Substitutions in a minibinder against a helix-turn-helix protein

The target is a helix-turn-helix protein from Bacillota, or possibly one domain of it: MYCYPRLRDLREDQDMTQAEVGCLLGTTQQQYYKYEKGIQEIPAHHLIVLADYYHVTVDYLLGRDTKNL

The starting design is a minibinder of 91 residues: SRFERALGLGSRTFNFLDGEGLSELATPIVPVLSRVRAIRKKGVIDKPALLEVERILESTISMAKKSKHPKAPKAKRMVEDFLAAVKEVRN

Backbone model:
Amino acid sequence: MYCYPRLRDLREDQDMTQAEVGCLLGTTQQQYYKYEKGIQEIPAHHLIVLADYYHVTVDYLLGRDTKNL
Amino acid sequence: SRFERALGLGSRTFNFLDGEGLSELATPIVPVLSRVRAIRKKGVIDKPALLEVERILESTISMAKKSKHPKAPKAKRMVEDFLAAVKEVRN
């Protein structure tokens, strides 16, 4: 099981639905839900899309660093 | 409220576009909805941000005009209704 708590925090900070984030990634709401819950590992190209969209680093999304904004 | 009307139309528009597989039209709606929600949270009408939202919706309408998807005419009308509602928030 993976742990990506910043995915939910960032999405909720933007008042976005899981379906909307799924659309940004070119995937389904259900697939994004699995990333957010840690049921499936998020692939790197999706991390890059989210990092760019939220203006954070990939390290931040992975919980390896604090948000430096 | 004008914000709730605009967000209601926007959410229905997104759900229709996404549900019909009109991904090229659905994708620009995502940051638009996020931006309108953020402006509502501020409690102050951010007119420059609303004008940028309107510009994105106008571009999306142009894309819908060129689309060959069978649902593109309905998609165009829905985005037009959403745009009109956003303009009413700005005014």

The site on the target runs from the helical residues D13 and Q14, through a loop of D15, M16 and T17, into a helix bearing E20, G22, C23 and L24. The target's T27, in a loop, and Y53, in another helix, complete a surface that sets acidic groups beside nonpolar ones.

The binder meets this surface with two helices. From helix 1, F14 rests on the target's A19, E20 and C23. From helix 2, V30 covers target E20, C23 and L24, while S34 hydrogen bonds to the side chain and backbone of target Q14. Further along, R37 lies against target D15, hydrogen bonds to its backbone and forms a salt bridge with target E20, and K41 pairs with the charge of D15.

All structures and outcomes here are computed, and none has been confirmed by experiment. Each round makes substitutions in the running best, which at first is the starting design.

Round 1. Should A26->L + P31->V + R37->Q be made, recognition of the target is predicted to deteriorate sharply. In helix 2, A26 and P31 only graze the target's C23 and Y53, respectively, whereas R37 links target D15 and E20. The variant has no reliable placement on the target. Neutral glutamine cannot form the salt bridge, a plausible cause, although the other substitutions may contribute.

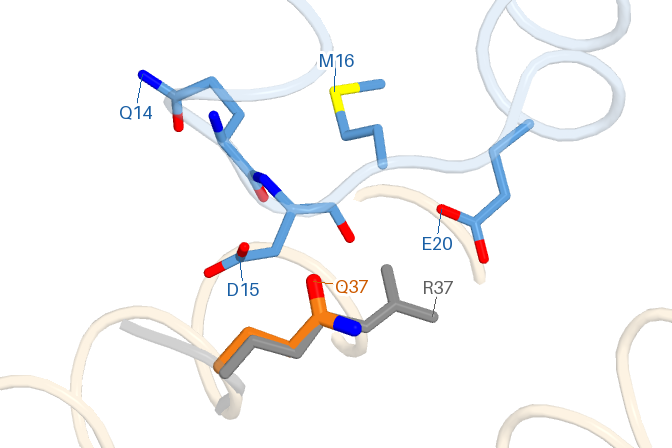
R37->Q is overlaid on the earlier pose near target Q14, D15, M16 and E20, with the old side chain gray, the new one orange and target residues blue. Here and below, any dashes link polar atoms that lie close in one sampled model; only those that persist from model to model count as bonds in the text.

Round 2. Binding-wise, the P31->E + R37->E variant is predicted to be severely impaired. It yields no dependable complex from which to read new contacts. Glutamate at 37 reverses a charge that sits beside the target's acidic D15 and E20, so repulsion is a reasonable inference. The effect of the second glutamate, near target Y53, cannot be separated from it.

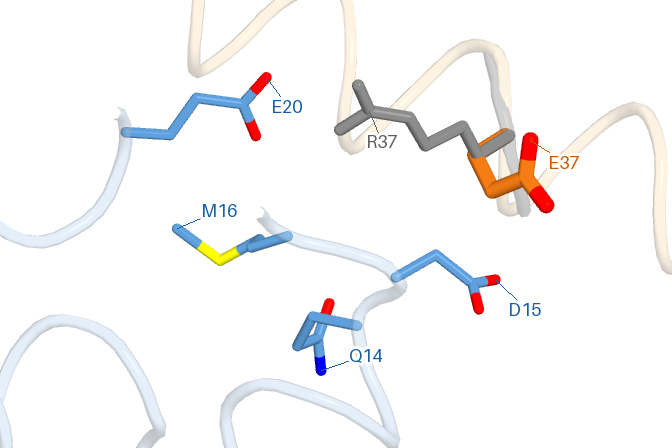
R37->E is overlaid on the earlier pose beside target Q14, D15, M16 and E20.

Round 3. F14->M + L33->Q + S34->R in the binder gives what is expected to be a far poorer binder than the running best. The substitutions replace the aromatic ring on the target helix, a leucine that brushes target E20, and the serine bonded to target Q14. How the variant would dock is uncertain. Arginine may be too long for a place where a small hydroxyl approaches the target backbone.

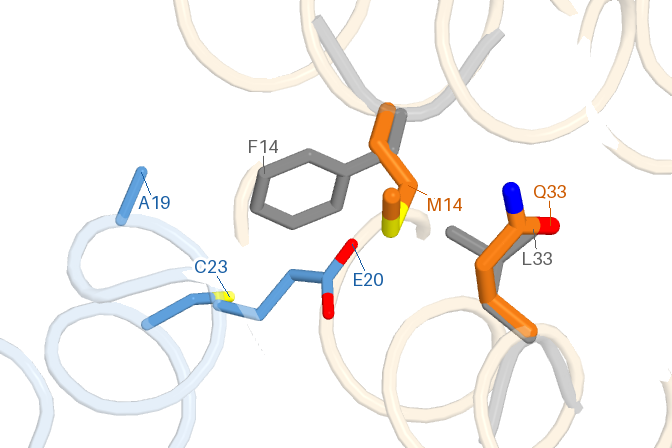
F14->M + L33->Q is superimposed on the earlier pose with target A19, E20 and C23.

Round 4. Should F14->S + A26->L + V30->L be made, predicted recognition falls steeply. All three positions face target C23, and no convincing bound arrangement survives their replacement. Serine removes most of the nonpolar surface of F14, while the leucines add bulk nearby. A gap, crowding or both could be responsible.

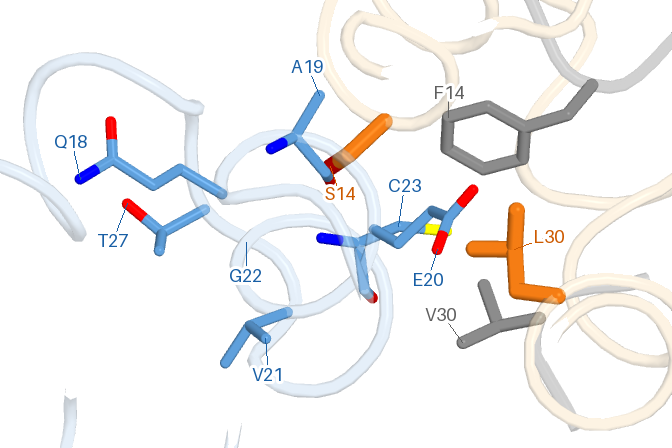
V30->L + F14->S is laid onto the earlier pose, with target residues including A19, E20, G22 and C23.

Round 5. In binding, the D18->T + A26->P + K41->L variant is computed to be greatly impaired. D18, in helix 1, and A26 have only glancing contact with target C23, but K41 supplies a salt bridge to target D15 that leucine cannot make. Proline also lacks a backbone amide hydrogen and may distort helix 2. The variant cannot be placed with confidence, so the cause remains open.

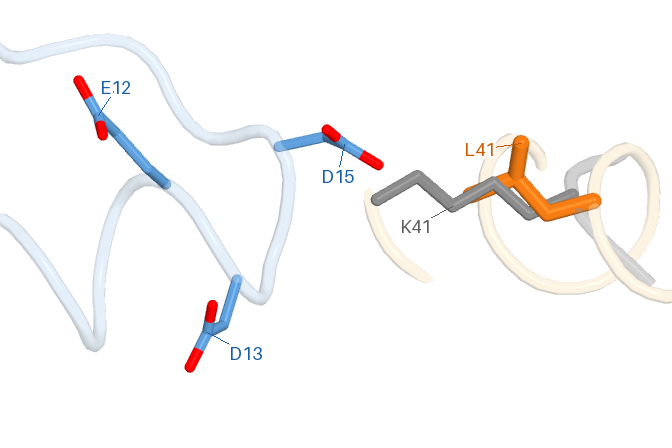
K41->L is laid onto the earlier pose near target E12, D13 and D15.

Round 6. With F14->V + S34->H, the design is predicted to bind far more poorly than the running best. No trustworthy interface emerges. Valine has less reach toward the target helix than phenylalanine, and a histidine ring may not fit where serine bonds to target Q14. This echoes round 3, which also enlarges residue 34, although both rounds alter residue 14 as well.

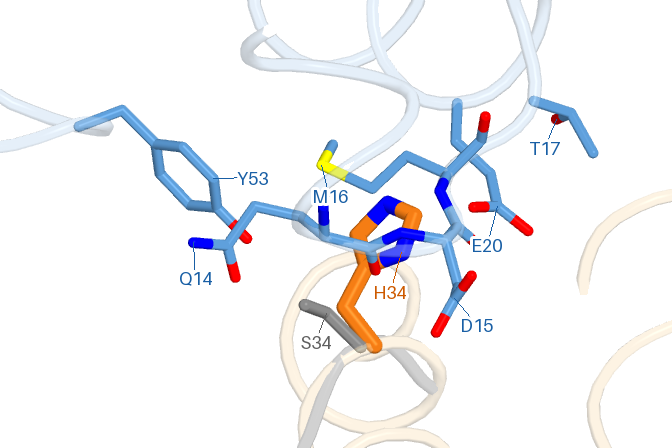
S34->H is superimposed on the earlier pose among target Q14, D15, M16, T17, E20 and Y53.

Round 7. Should F14->M + F82->L be made, recognition is expected to deteriorate greatly. F14 lies on target A19, E20 and C23, whereas F82, in helix 4, has no consistent contact with the target. The variant finds no well-defined position. Losing one ring may weaken the interface, and losing the other may alter the binder's own packing. The starting design remains the running best.

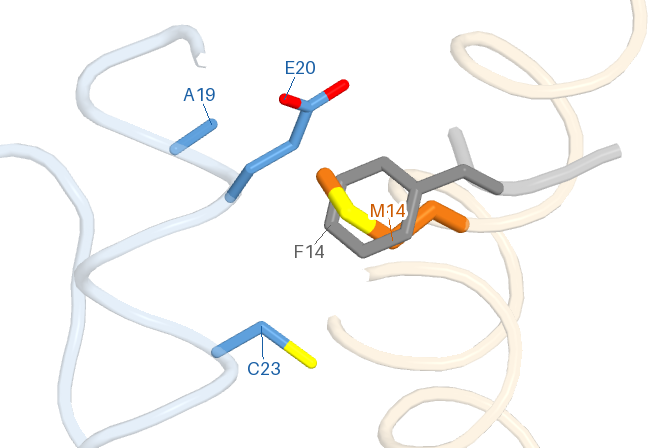
F14->M is shown with target A19, E20 and C23.

Round 8. Binding-wise, the D18->Q + A38->K variant is predicted to be greatly improved. Where D18 only skims target C23, Q18 packs against it. In helix 2, A38 has no steady partner, but K38 hydrogen bonds to target Q14 and lies along both Q14 and D15. The binder's unchanged S34 also gains contact with target M16.

Removing a negative charge and adding a positive one plausibly suits this acidic site, and the longer side chains add contact at both ends of it. Neither substitution is tested alone, so they share the credit. Both are carried forward in the new running best.

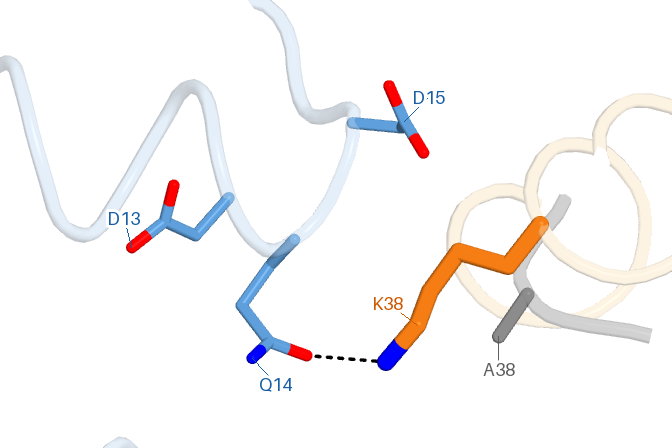
A38->K is shown with target D13, Q14 and D15.

Round 9. L33->N + R37->H in the binder makes it, by prediction, far poorer than the running best. Its position on the target becomes uncertain. Histidine is shorter than arginine and mostly uncharged at neutral pH, so it probably cannot join the target's D15 backbone to E20. Asparagine, replacing a leucine in light contact with E20, is also less favorable in a helix.

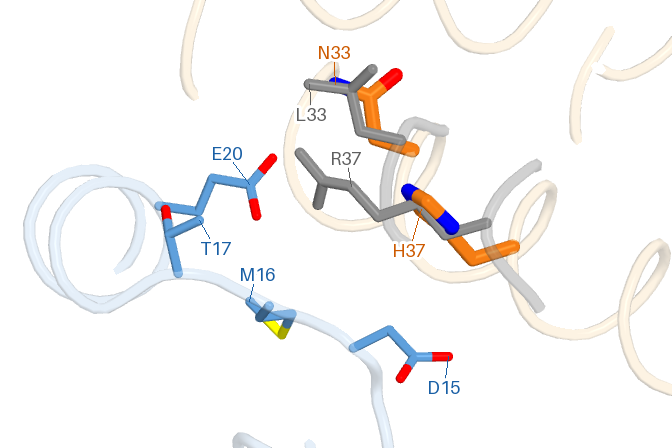
R37->H + L33->N appears beside target D15, M16, T17 and E20.

Round 10. Should F14->E + L33->F be made, modelled recognition worsens drastically. Both original residues touch target E20, F14 firmly and L33 lightly, and the variant gives no credible complex. Glutamate would put a negative charge next to that carboxylate, while phenylalanine at 33 might crowd it. Either could account for the loss.

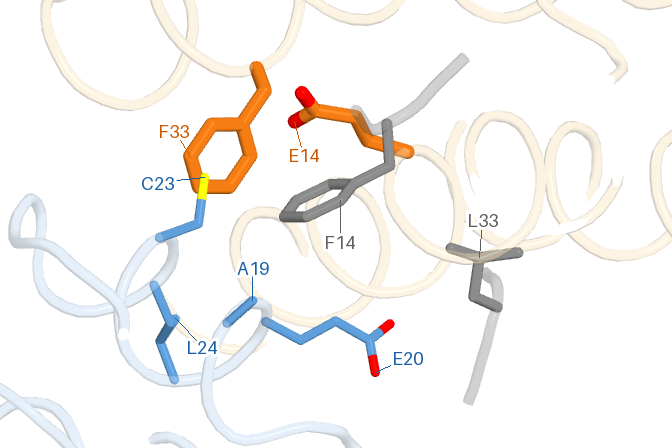
F14->E + L33->F appears beside target A19, E20, C23 and L24.

Round 11. In binding, the F14->M + P31->T + F82->L variant is predicted to be improved. M14 keeps the contacts with target E20 and C23 but gives up A19. P31, which rests on target Y53 in the running best, becomes a threonine that hydrogen bonds to it, and L82, like F82, makes no steady target contact. Elsewhere, the binder's Q18 gains a hydrogen bond to the backbone of target T27, and the binder's own T27 settles against target L24 and Y53.

The comparison with round 7 is instructive, because F14->M + F82->L fares badly there. Threonine may make the difference by supplying a hydroxyl and relieving helix 2 of a proline. However, Q18 and K38 are now present too, so P31->T is not isolated. All three substitutions pass into the running best.

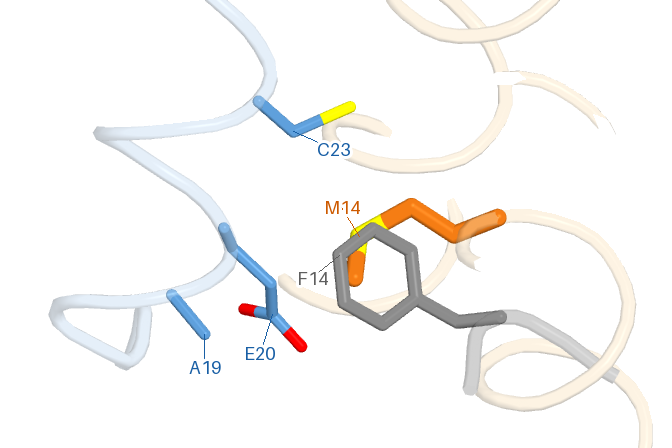
F14->M is drawn against target A19, E20 and C23.

Round 12. With A26->L + R37->H, the design is expected to be a far poorer binder than the running best. No reliable docking is found. A26 has only marginal contact with target C23, so the loss of arginine's bonds to target D15 and E20 is the simpler explanation, as in round 9. Still, every variant containing L26 has also fared badly, and its bulk may matter.

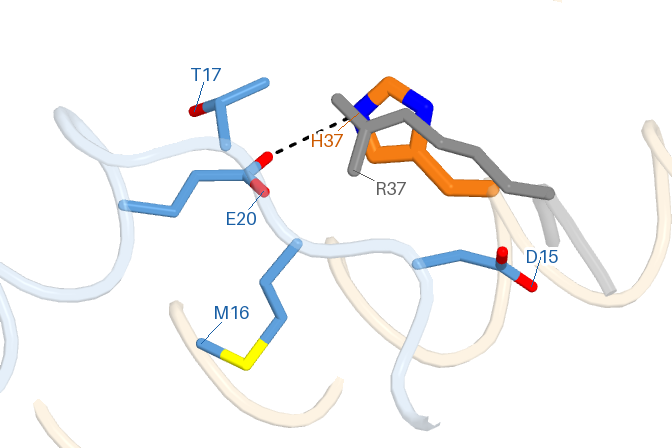
R37->H is drawn with target D15, M16, T17 and E20.

Round 13. Should Q18->L + K41->A be made, recognition is predicted to deteriorate severely. L18 touches target C23 and G26, but its hydrocarbon side chain cannot keep the hydrogen bond to the backbone of target T27. A41 loses both the packing and the salt bridge with target D15, and the binder's K38 slips off D15 as well. Polar interactions thus disappear at both ends of the site, and the added nonpolar contact apparently does not compensate.

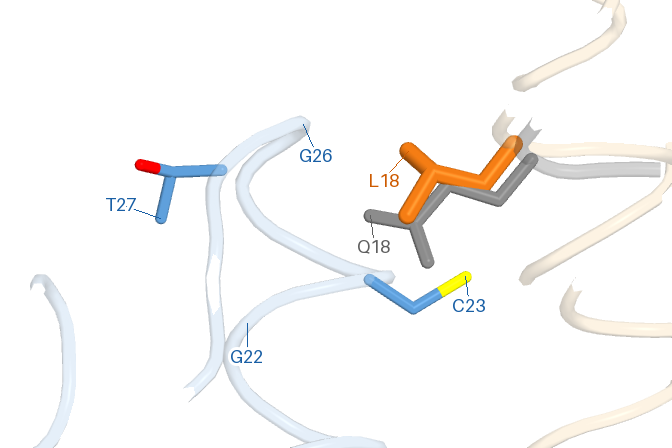
Q18->L is shown with target G22, C23, G26 and T27.

Round 14. Binding-wise, the N15->M + Q18->K variant is computed to be heavily impaired. K18 retains the packing on target C23 and the hydrogen bond to the backbone of target T27, while binder position 15, in helix 1, has no steady target contact before or after. The contacts do not explain this result. It does caution against assuming that more positive charge always helps against an acidic site.

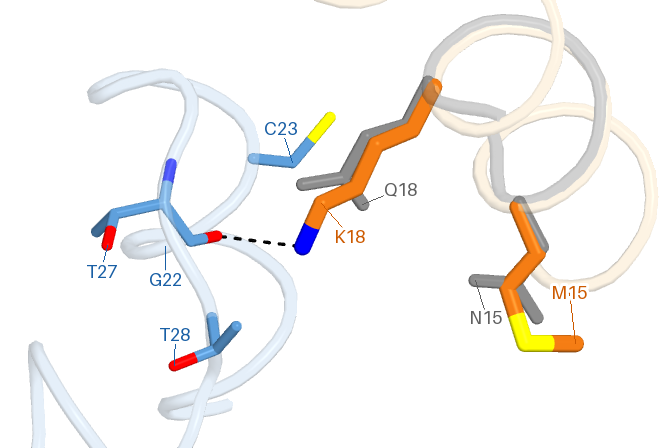
Q18->K + N15->M is shown with target G22, C23, T27 and T28.

Round 15. Q18->G + L33->A + R37->Y in the binder leaves predicted binding far weaker than that of the running best. The variant has no settled place on the target. Glycine removes the side chain that reaches target C23 and T27, alanine shortens a leucine that now packs against target E20, and tyrosine cannot replace arginine's salt bridge. Any of these losses could contribute.

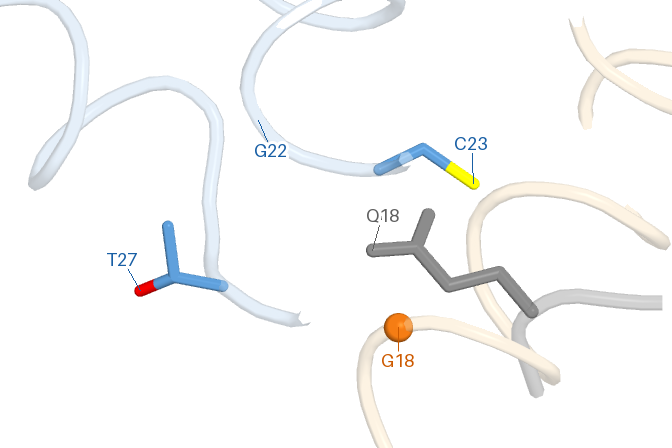
Q18->G appears beside target G22, C23 and T27.

Round 16. Should V30->I + L33->V + K41->M be made, recognition is expected to decline sharply. The resulting complex is too uncertain to assign contacts. V30 sits against target E20, C23 and L24, where even one extra carbon may be too much, consistent with the leucine of round 4. Yet valine at 33 also has less reach toward E20, and methionine at 41 lacks the charge that pairs with target D15.

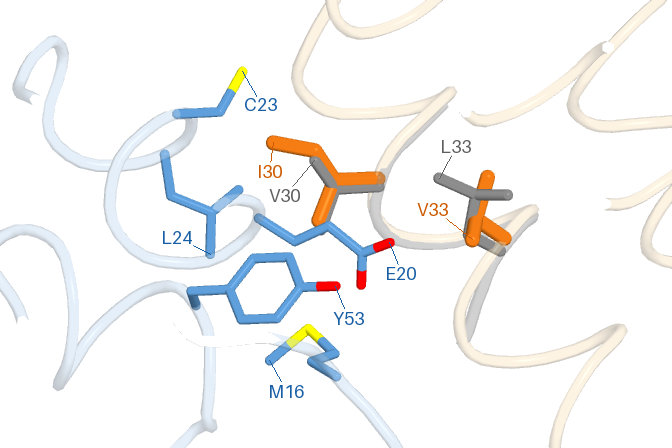
V30->I + L33->V is overlaid on the earlier pose with target M16, E20, C23, L24 and Y53.

Round 17. In binding, the M14->I + L33->H + S34->F variant is predicted to be greatly impaired. It adopts no dependable bound orientation. S34 bonds to the backbone of target Q14 and nestles against target M16, and phenylalanine may overfill that space, as arginine and histidine may in earlier rounds. The substitutions at 14 and 33 also reshape the packing around target E20, so no single cause can be assigned.

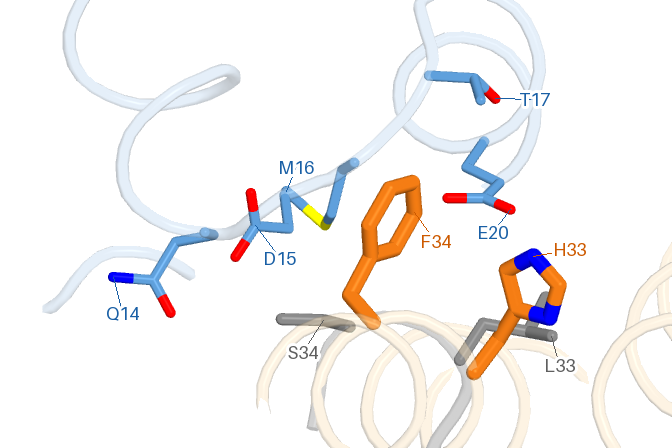
S34->F + L33->H is overlaid on the earlier pose with target Q14, D15, M16, T17 and E20.

The best design overall is that of round 11, which carries F14->M + D18->Q + P31->T + A38->K + F82->L. It is predicted to bind far better than the starting design, and its interface is modelled with confidence.

Its sequence is: SRFERALGLGSRTMNFLQGEGLSELATPIVTVLSRVRKIRKKGVIDKPALLEVERILESTISMAKKSKHPKAPKAKRMVEDLLAAVKEVRN

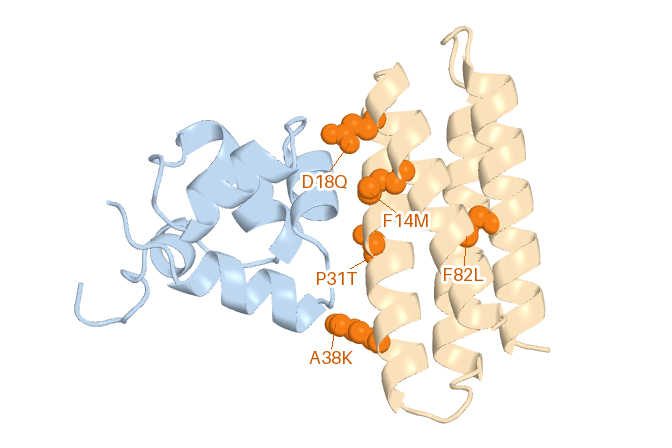
The whole final complex is shown with the target pale blue, the binder pale orange and the side chains that differ from the start as orange spheres.

Against this target, the predictions favor long, positively charged side chains on binder helix 2: R37 to span the target's D15 backbone and E20, K38 to engage target Q14 and D15, and K41 to pair with D15. They favor nonpolar M14, V30 and L33 over the target helix bearing E20, C23 and L24. Neutral polar residues complete the interface. The binder's Q18 reaches the backbone of target T27, its T31 bonds to target Y53, its T27 rests on target L24 and Y53, and its small S34 fits beside target Q14 and M16.

The predictions disfavor variants that remove the positive charge at binder position 37 or 41, enlarge 30 or 34, or replace A26 or L33. The same holds for those with a small, beta-branched or acidic residue at 14, or with leucine, lysine or glycine in place of Q18. Because every round combines substitutions, these preferences are inferences from groups of changes, and a substitution that appears in a poor design may still belong in a better one.